The target was a Peptidase M15A C-terminal domain-containing protein: MKTKDSSVETKFHPLLTSLLFSFDAMYRKWGGEITITSGSEHTTRHGKTSLHYATPACAVDTRIWDVIVSKGSLAGTIIHAQEQYEALLVMRDLFCKREGIPSSWIDVILEKDHIHTEYQPKREGS

The starting design was an 85-residue minibinder: YSAHDDALDKFEKMYKKVKKKRKGGKKDENFLLKALVVIEVFLEDNPNFDKDELKEILKKLFKRFKGVSDDIKDEIKELIKELEK

Backbone model:
């Protein structure tokens, strides 16, 4: 996995880091790697209560540019943003079952220019 | 030595059969194949993943992709039965 440039900081909650490795494994299966476009760095792009600004950060944005699959059974296909998003939802569900946490604690959101993923433990019934 | 009986081995055998039975041109079958690749990637990194949890994920996918052929549905059902053993 990589960052888009040196402005991106990656001081994440350990569970979010572990999830990112699971996401990266999927991108690497396609012959690419996950690219972090925003992490723990302080900017004006997020609201003041953003989980990007938690300590350690509990939110991350990742690149959704088309992936041209270079290997495996899907070689030669193009994985667009919607398909990337749907694949991350499946991976999130598997990850949550492995970790023994509810899927509702991890939101994966497809936005205009990226996928936003956040970790927020919730109280029972919330 | 028991690697041949693990969930990944059984899943890969099912996946190969699903690929052969795919008719092509069906949107739900294409999405299903992509979701099955995600599960394969996860199982490669998590060889001790709970078979009951894998079964529940497969059932969830089965309900979501109703536009797949009966032949493909039967292969997924057969894997679910094998995970119960």
């Amino acid at each position: 996995m990589k960052t888009k440039d040196s402005s991106v900081e990656t001081k994440f909650h350990p569970l979010l880091t572990s999830l990112l490795f699971s996401f990266d494994a999927m991108y690497r299966k396609w012959g690419g790697e996950i690219t972090i476009t925003s992490g723990s760095e302080h900017t004006t792009r997020h609201g003041k209560t953003s989980l990007h600004y938690a300590t350690p950060a509990c939110a991350v944005d990742t690149r959704i540019w088309d992936v041209i699959v270079s290997k495996g059974s899907l070689a030669g296909t193009i994985i667009h943003a919607q398909e990337q998003y749907e694949a991350l939802l499946v991976m999130r569900d598997l990850f949550c079952k492995r970790e023994g946490i509810p899927s509702s604690w991890i939101d994966v959101i497809l936005e205009k220019d990226h996928i936003h993923t956040e970790y927020q433990p919730k109280r029972e019934g919330s | 030595y028991s690697a041949h009986d693990d969930a990944l081995d059984k899943f890969e055998k099912m996946y190969k059969k699903v690929k052969k039975k795919r008719k092509g041109g069906k949107k739900d079958e294409n999405f299903l194949l992509k979701a099955l690749v995600v599960i394969e990637v996860f199982l490669e990194d998590n060889p001790n993943f709970d078979k009951d949890e894998l079964k529940e994920i497969l059932k969830k996918l089965f309900k979501r992709f109703k536009g797949v052929s009966d032949d493909i549905k039967d292969e997924i059902k057969e894997l679910i039965k094998e995970l119960e053993k």

The site lay on target helices, where a hydrophobic patch of M26, A87, V90, M91 and L94 was bordered by the charged K29, E86, D93, K97 and R98. Binder V38, V41 and F42 on helix 2 covered the patch, helped by F49 in the following loop and I57 on helix 3. All structures and outcomes were computed rather than measured, with each effect drawn from a comparison of predicted interfaces.

## Trial 1

The variant with E to D at position 40, F to L at 49 and I to L at 57 was predicted to bind far more weakly than the starting design. Binder E40 had formed a salt bridge with target K29, while F49 and I57 had rested against target L94 and K97. No reliable pose emerged, perhaps because these contacts depended on side-chain reach and shape.

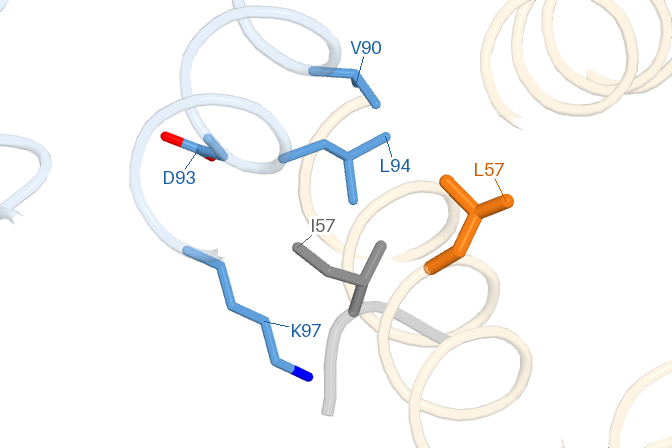
I to L at position 57, with the old side chain gray, the new one orange, and target V90, D93, L94 and K97 blue. Only one of the repeated predictions is pictured each time, with dashes for its possible hydrogen bonds; the text counts only contacts that most of the models share.

## Trial 2

K to S at position 34, E to D at 53 and K to R at 66 made a keeper, with better predicted binding, and this became the running best. Binder D53 still lay against target K97 but lacked the salt bridge of E53, and neither S34 nor R66 made a lasting contact. The benefit may have been indirect, since binder F42 now reached target F95 and binder R64 paired with target E86.

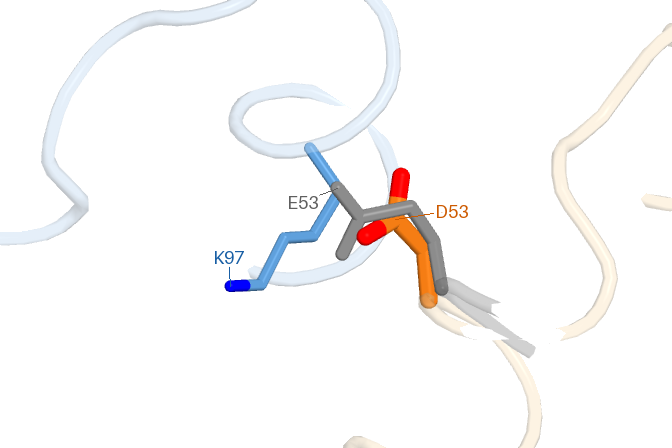
E to D at position 53, beside target K97.

## Trial 3

For K to E at position 16, E to S at 40 and N to D at 46, the computed verdict was a large loss. Binder E40 had paired with target K29, and binder N46 had hydrogen-bonded to target R98. Aspartate can pair with arginine in principle, but the variant could not be placed with confidence.

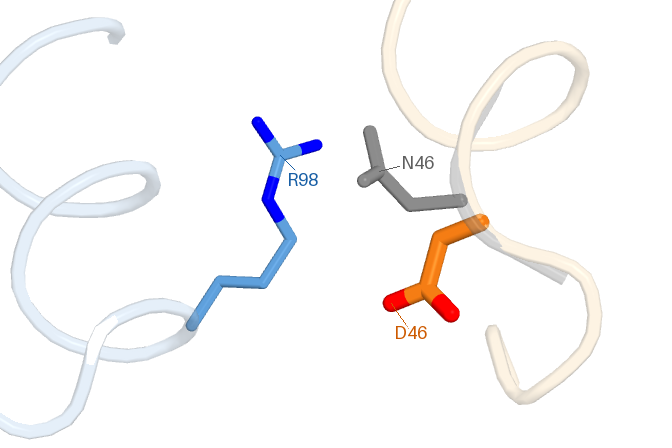
N to D at position 46, beside target R98.

## Trial 4

Modelled next were R to Y at position 22, F to L at 42 and K to Y at 60, which appeared to impair binding severely. Binder F42 had nestled among target M91, L94, F95 and R98, and binder K60 had paired with target D93. Losing that ring and that charge might explain why no dependable pose remained.

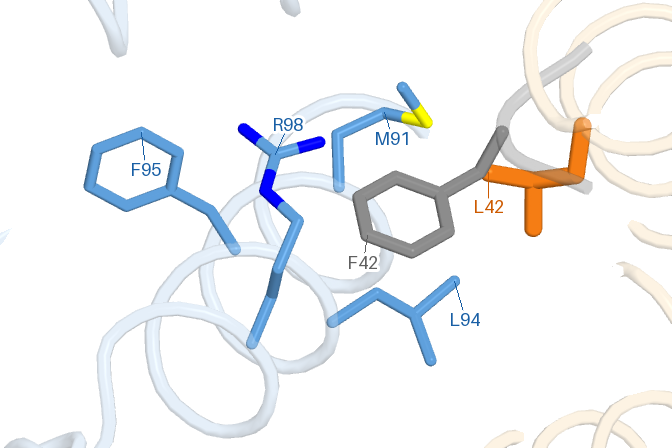
F to L at position 42, with target M91, L94, F95 and R98.

## Trial 5

Taken together, E to L at position 56, K to A at 60 and R to Q at 64 strongly disfavored predicted binding. The old residues had formed salt bridges with target K97, D93 and E86, respectively. In a shifted pose, L56 met target L94 and K97, and Q64 hydrogen-bonded to target D93, apparently a poor exchange for the charge pairs.

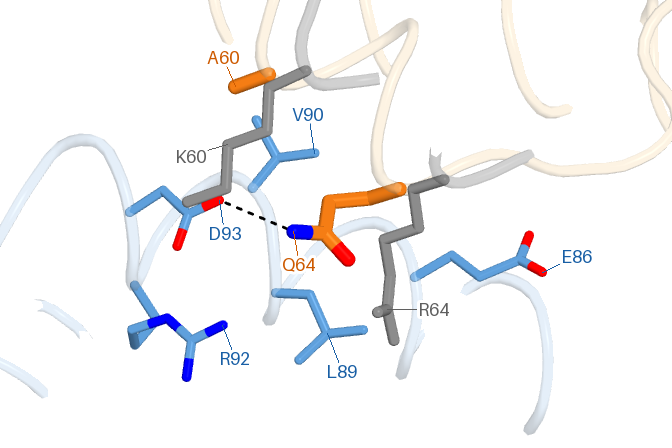
R to Q at position 64 and K to A at 60 near target E86, L89, V90 and D93, with the old binder overlaid on the new pose.

## Trial 6

The binder was changed by V to Y at position 37, F to Y at 42 and I to N at 57, and a steep fall in predicted binding followed. Binder V37 had touched target K29, while F42 and I57 had shared target L94. The pose became uncertain, possibly because polar groups are costly to bury against a hydrophobic patch.

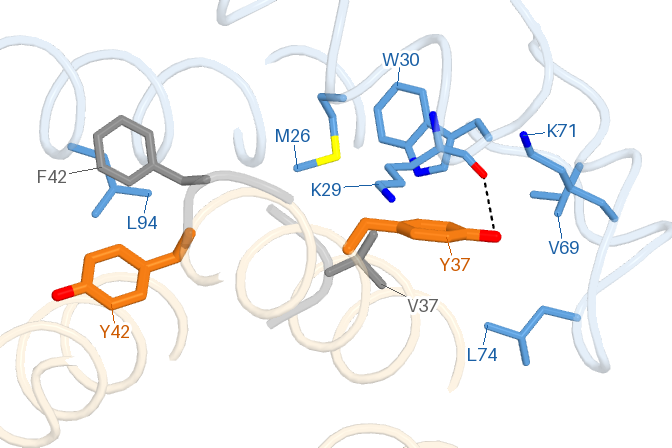
V to Y at position 37 and F to Y at 42, with target M26, K29, W30 and L94.

## Trial 7

The variant with R to N at position 22, I to L at 39 and E to N at 56 was expected to bind far more weakly than the running best. Binder E56 had paired with target K97, and I39 had grazed target V90 and L94, but none of the new residues held a contact. Although binder D53 took over the salt bridge, the pose moved and binder F31 left target E86.

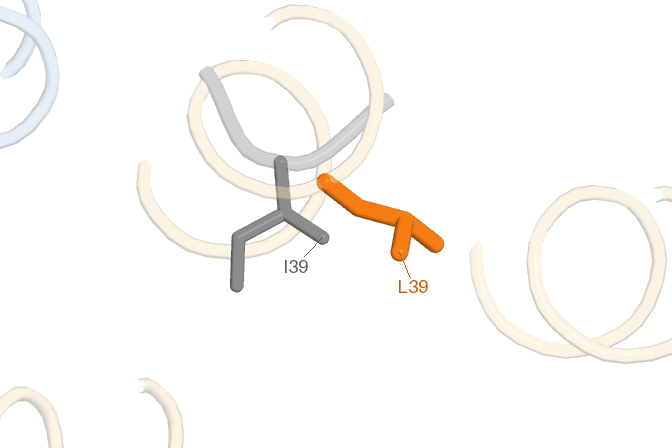
I to L at position 39, with the old binder overlaid on the new pose.

## Trial 8

K to R at position 26, V to A at 37 and V to G at 41 improved predicted binding and were kept in the new running best. Both valines had leaned on target K29, which G41 now only brushed, while binder A37 and R26 made no stable contact. Binder I39 gained packing against target V90, although binder E40 lost target K29 and F42 lost target F95. Smaller side chains may have let helix 2 settle better onto the patch.

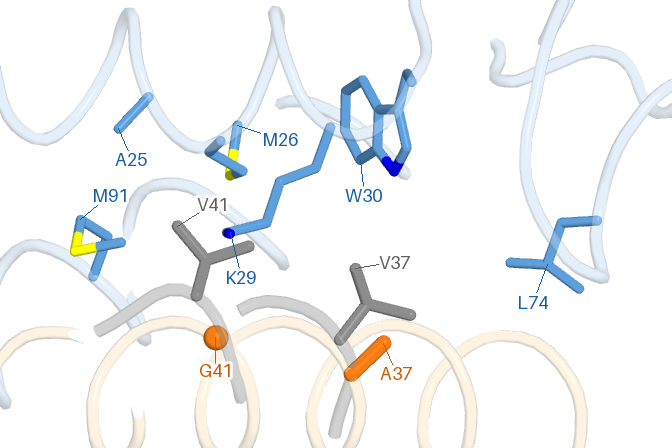
V to G at position 41 and V to A at 37, with target A25, M26, K29 and W30.

## Trial 9

For G to V at position 24, N to D at 46 and E to L at 56, the prediction was a heavy loss. The mutations replaced the binder's hydrogen-bond partner for target R98 and its salt-bridge partner for target K97. Either could have mattered, but there was no trustworthy pose to inspect.

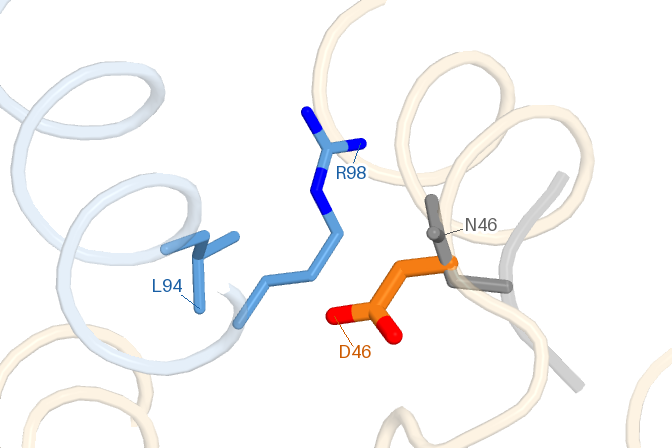
N to D at position 46, with target L94 and R98.

## Trial 10

This trial modelled K to I at position 19, E to K at 29 and L to F at 61, which appeared to weaken binding greatly. Only F61 engaged the target, pressing on V90 where the leucine had scarcely reached. The binder shifted and its F31 lost target Q82, E83 and E86, suggesting that added bulk could disturb packing elsewhere.

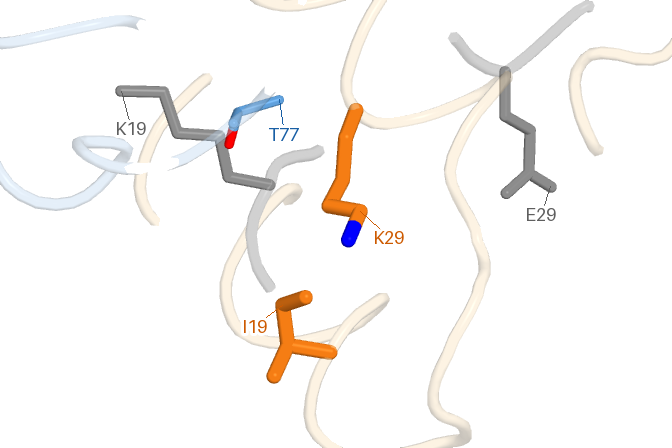
K to I at position 19 and E to K at 29 with target T77, the old binder overlaid on the new pose.

## Trial 11

As a group, K to E at position 16, E to S at 40 and I to L at 72 sharply disfavored computed binding. None of the old residues had a stable target contact, and among the new ones E16 merely grazed target S73. The contacts did not explain this loss.

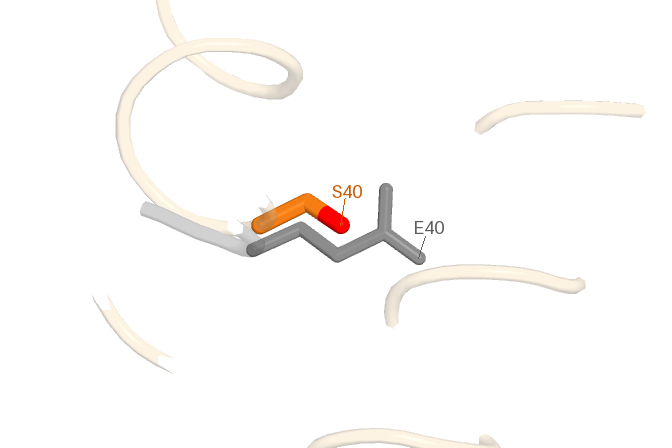
E to S at position 40 of the binder.

## Trial 12

The binder received A to M at position 35, G to E at 41 and F to L at 65, and predicted binding declined. M35 lay against target A87 and V90, and E41 paired with target K29, but L65 lost the contact F65 had made with target E86. The pose moved and binder V38 lost target A87 and V90, so the methionine may have displaced a useful neighbor.

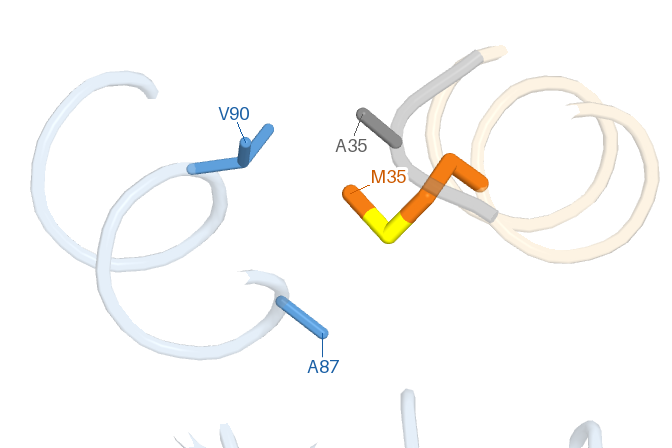
A to M at position 35, beside target A87 and V90.

## Trial 13

The variant with F to Q at position 31, L to F at 61 and R to Y at 64 was predicted to bind much more weakly than the running best. Binder F31 had covered target Q82, E83 and E86, and binder R64 had paired with that same E86. No clear pose was found, plausibly because this edge of the interface lost both supports.

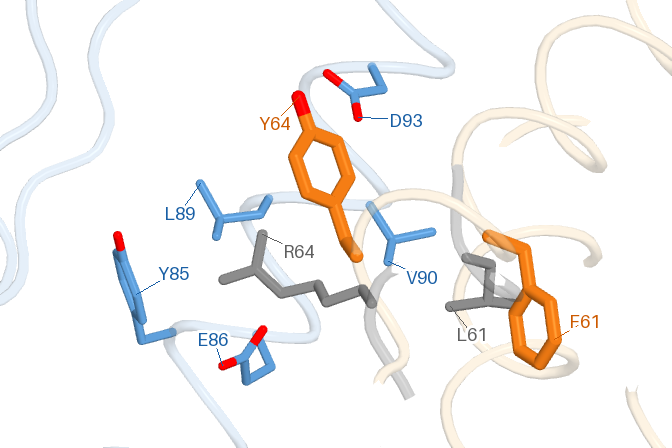
R to Y at position 64 and L to F at 61 near target E86, L89 and V90, with the variant overlaid on the earlier pose.

## Trial 14

A to V at position 35, F to D at 42 and I to A at 57 were dropped, with far worse predicted binding. Binder F42 and I57 had both covered target L94. The variant had no reliable placement, and a charged aspartate and a small alanine were probably poor partners for that hydrophobic surface.

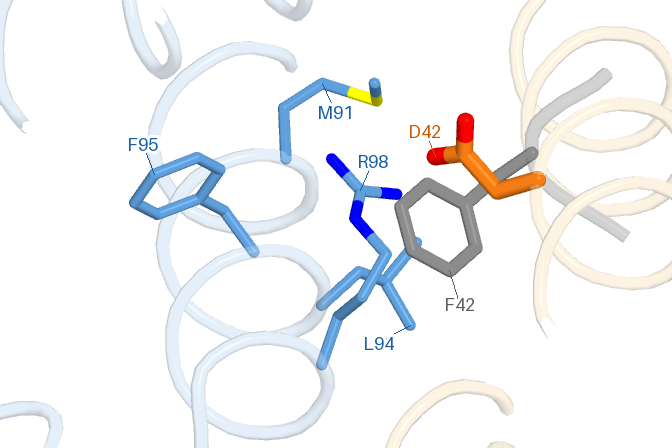
F to D at position 42, with target M91, L94, F95 and R98.

## Trial 15

For A to S at position 35, F to I at 49 and E to R at 56, the computed verdict was a severe loss. Binder F49 had spanned target L94, K97 and R98, and binder E56 had offered K97 an opposite charge. The pose was unresolved, but lost ring packing and charge repulsion were both plausible causes.

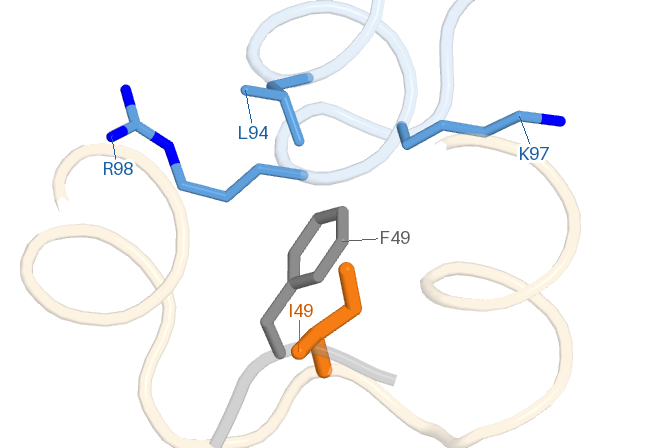
F to I at position 49 near target L94, K97 and R98, with the variant overlaid on the earlier pose.

## Trial 16

Modelled here were D to E at position 45, L to F at 61 and F to Y at 65, which appeared to impair binding greatly. Binder D45 had only skimmed target K29, whereas E45 reached target A25 and paired with target R28. F61 met target V90 and Y65 stayed on target E86, yet the pose shifted and binder F31 lost its packing. This echoed trial 10, casting suspicion on the shared F61.

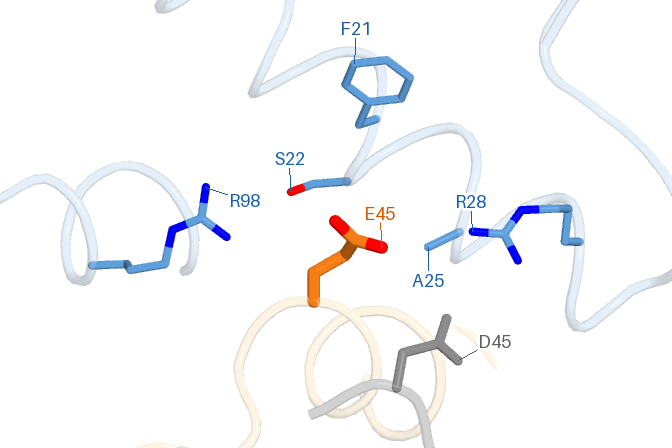
D to E at position 45 near target A25, R28 and R98, with the old binder overlaid on the new pose.

## What the predictions favored

The overall best came from trial 8 and also carried the mutations of trial 2. It had a confidently modelled interface and was predicted to bind far better than the start.

Its sequence was: YSAHDDALDKFEKMYKKVKKKRKGGRKDENFLLSALAVIEGFLEDNPNFDKDDLKEILKKLFKRFRGVSDDIKDEIKELIKELEK

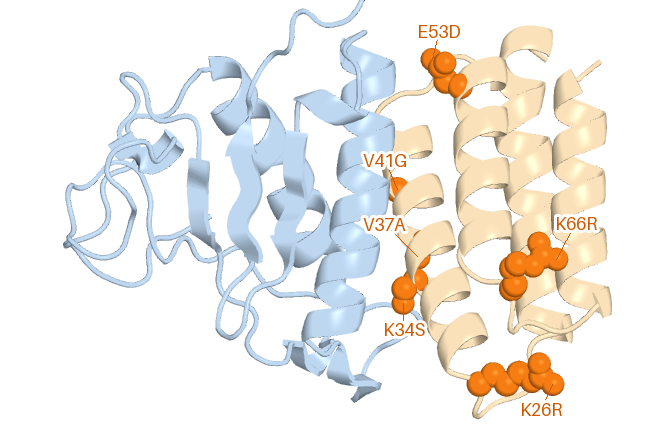
The final complex, with the target pale blue, the binder pale orange and side chains that differ from the start as orange spheres.

Because mutations always came in groups, the preferences at single positions remained inferences. The predictions favored a hydrophobic center, with binder V38 and I39 over target V90, and F42, F49 and I57 around target L94. At the rim they favored aromatic F31 and F65 against target E86, a neutral N46 hydrogen-bonding to target R98, and complementary charges, with binder E56, K60 and R64 facing target K97, D93 and E86. Small residues appeared to suit binder positions 37 and 41, and a salt bridge to target K29 was dispensable.

The predictions argued against replacing binder F42, F49 or I57, even with similar side chains, against stripping the rim's charge pairs, and against added bulk at positions 35 or 61, where new contacts came with the loss of established ones.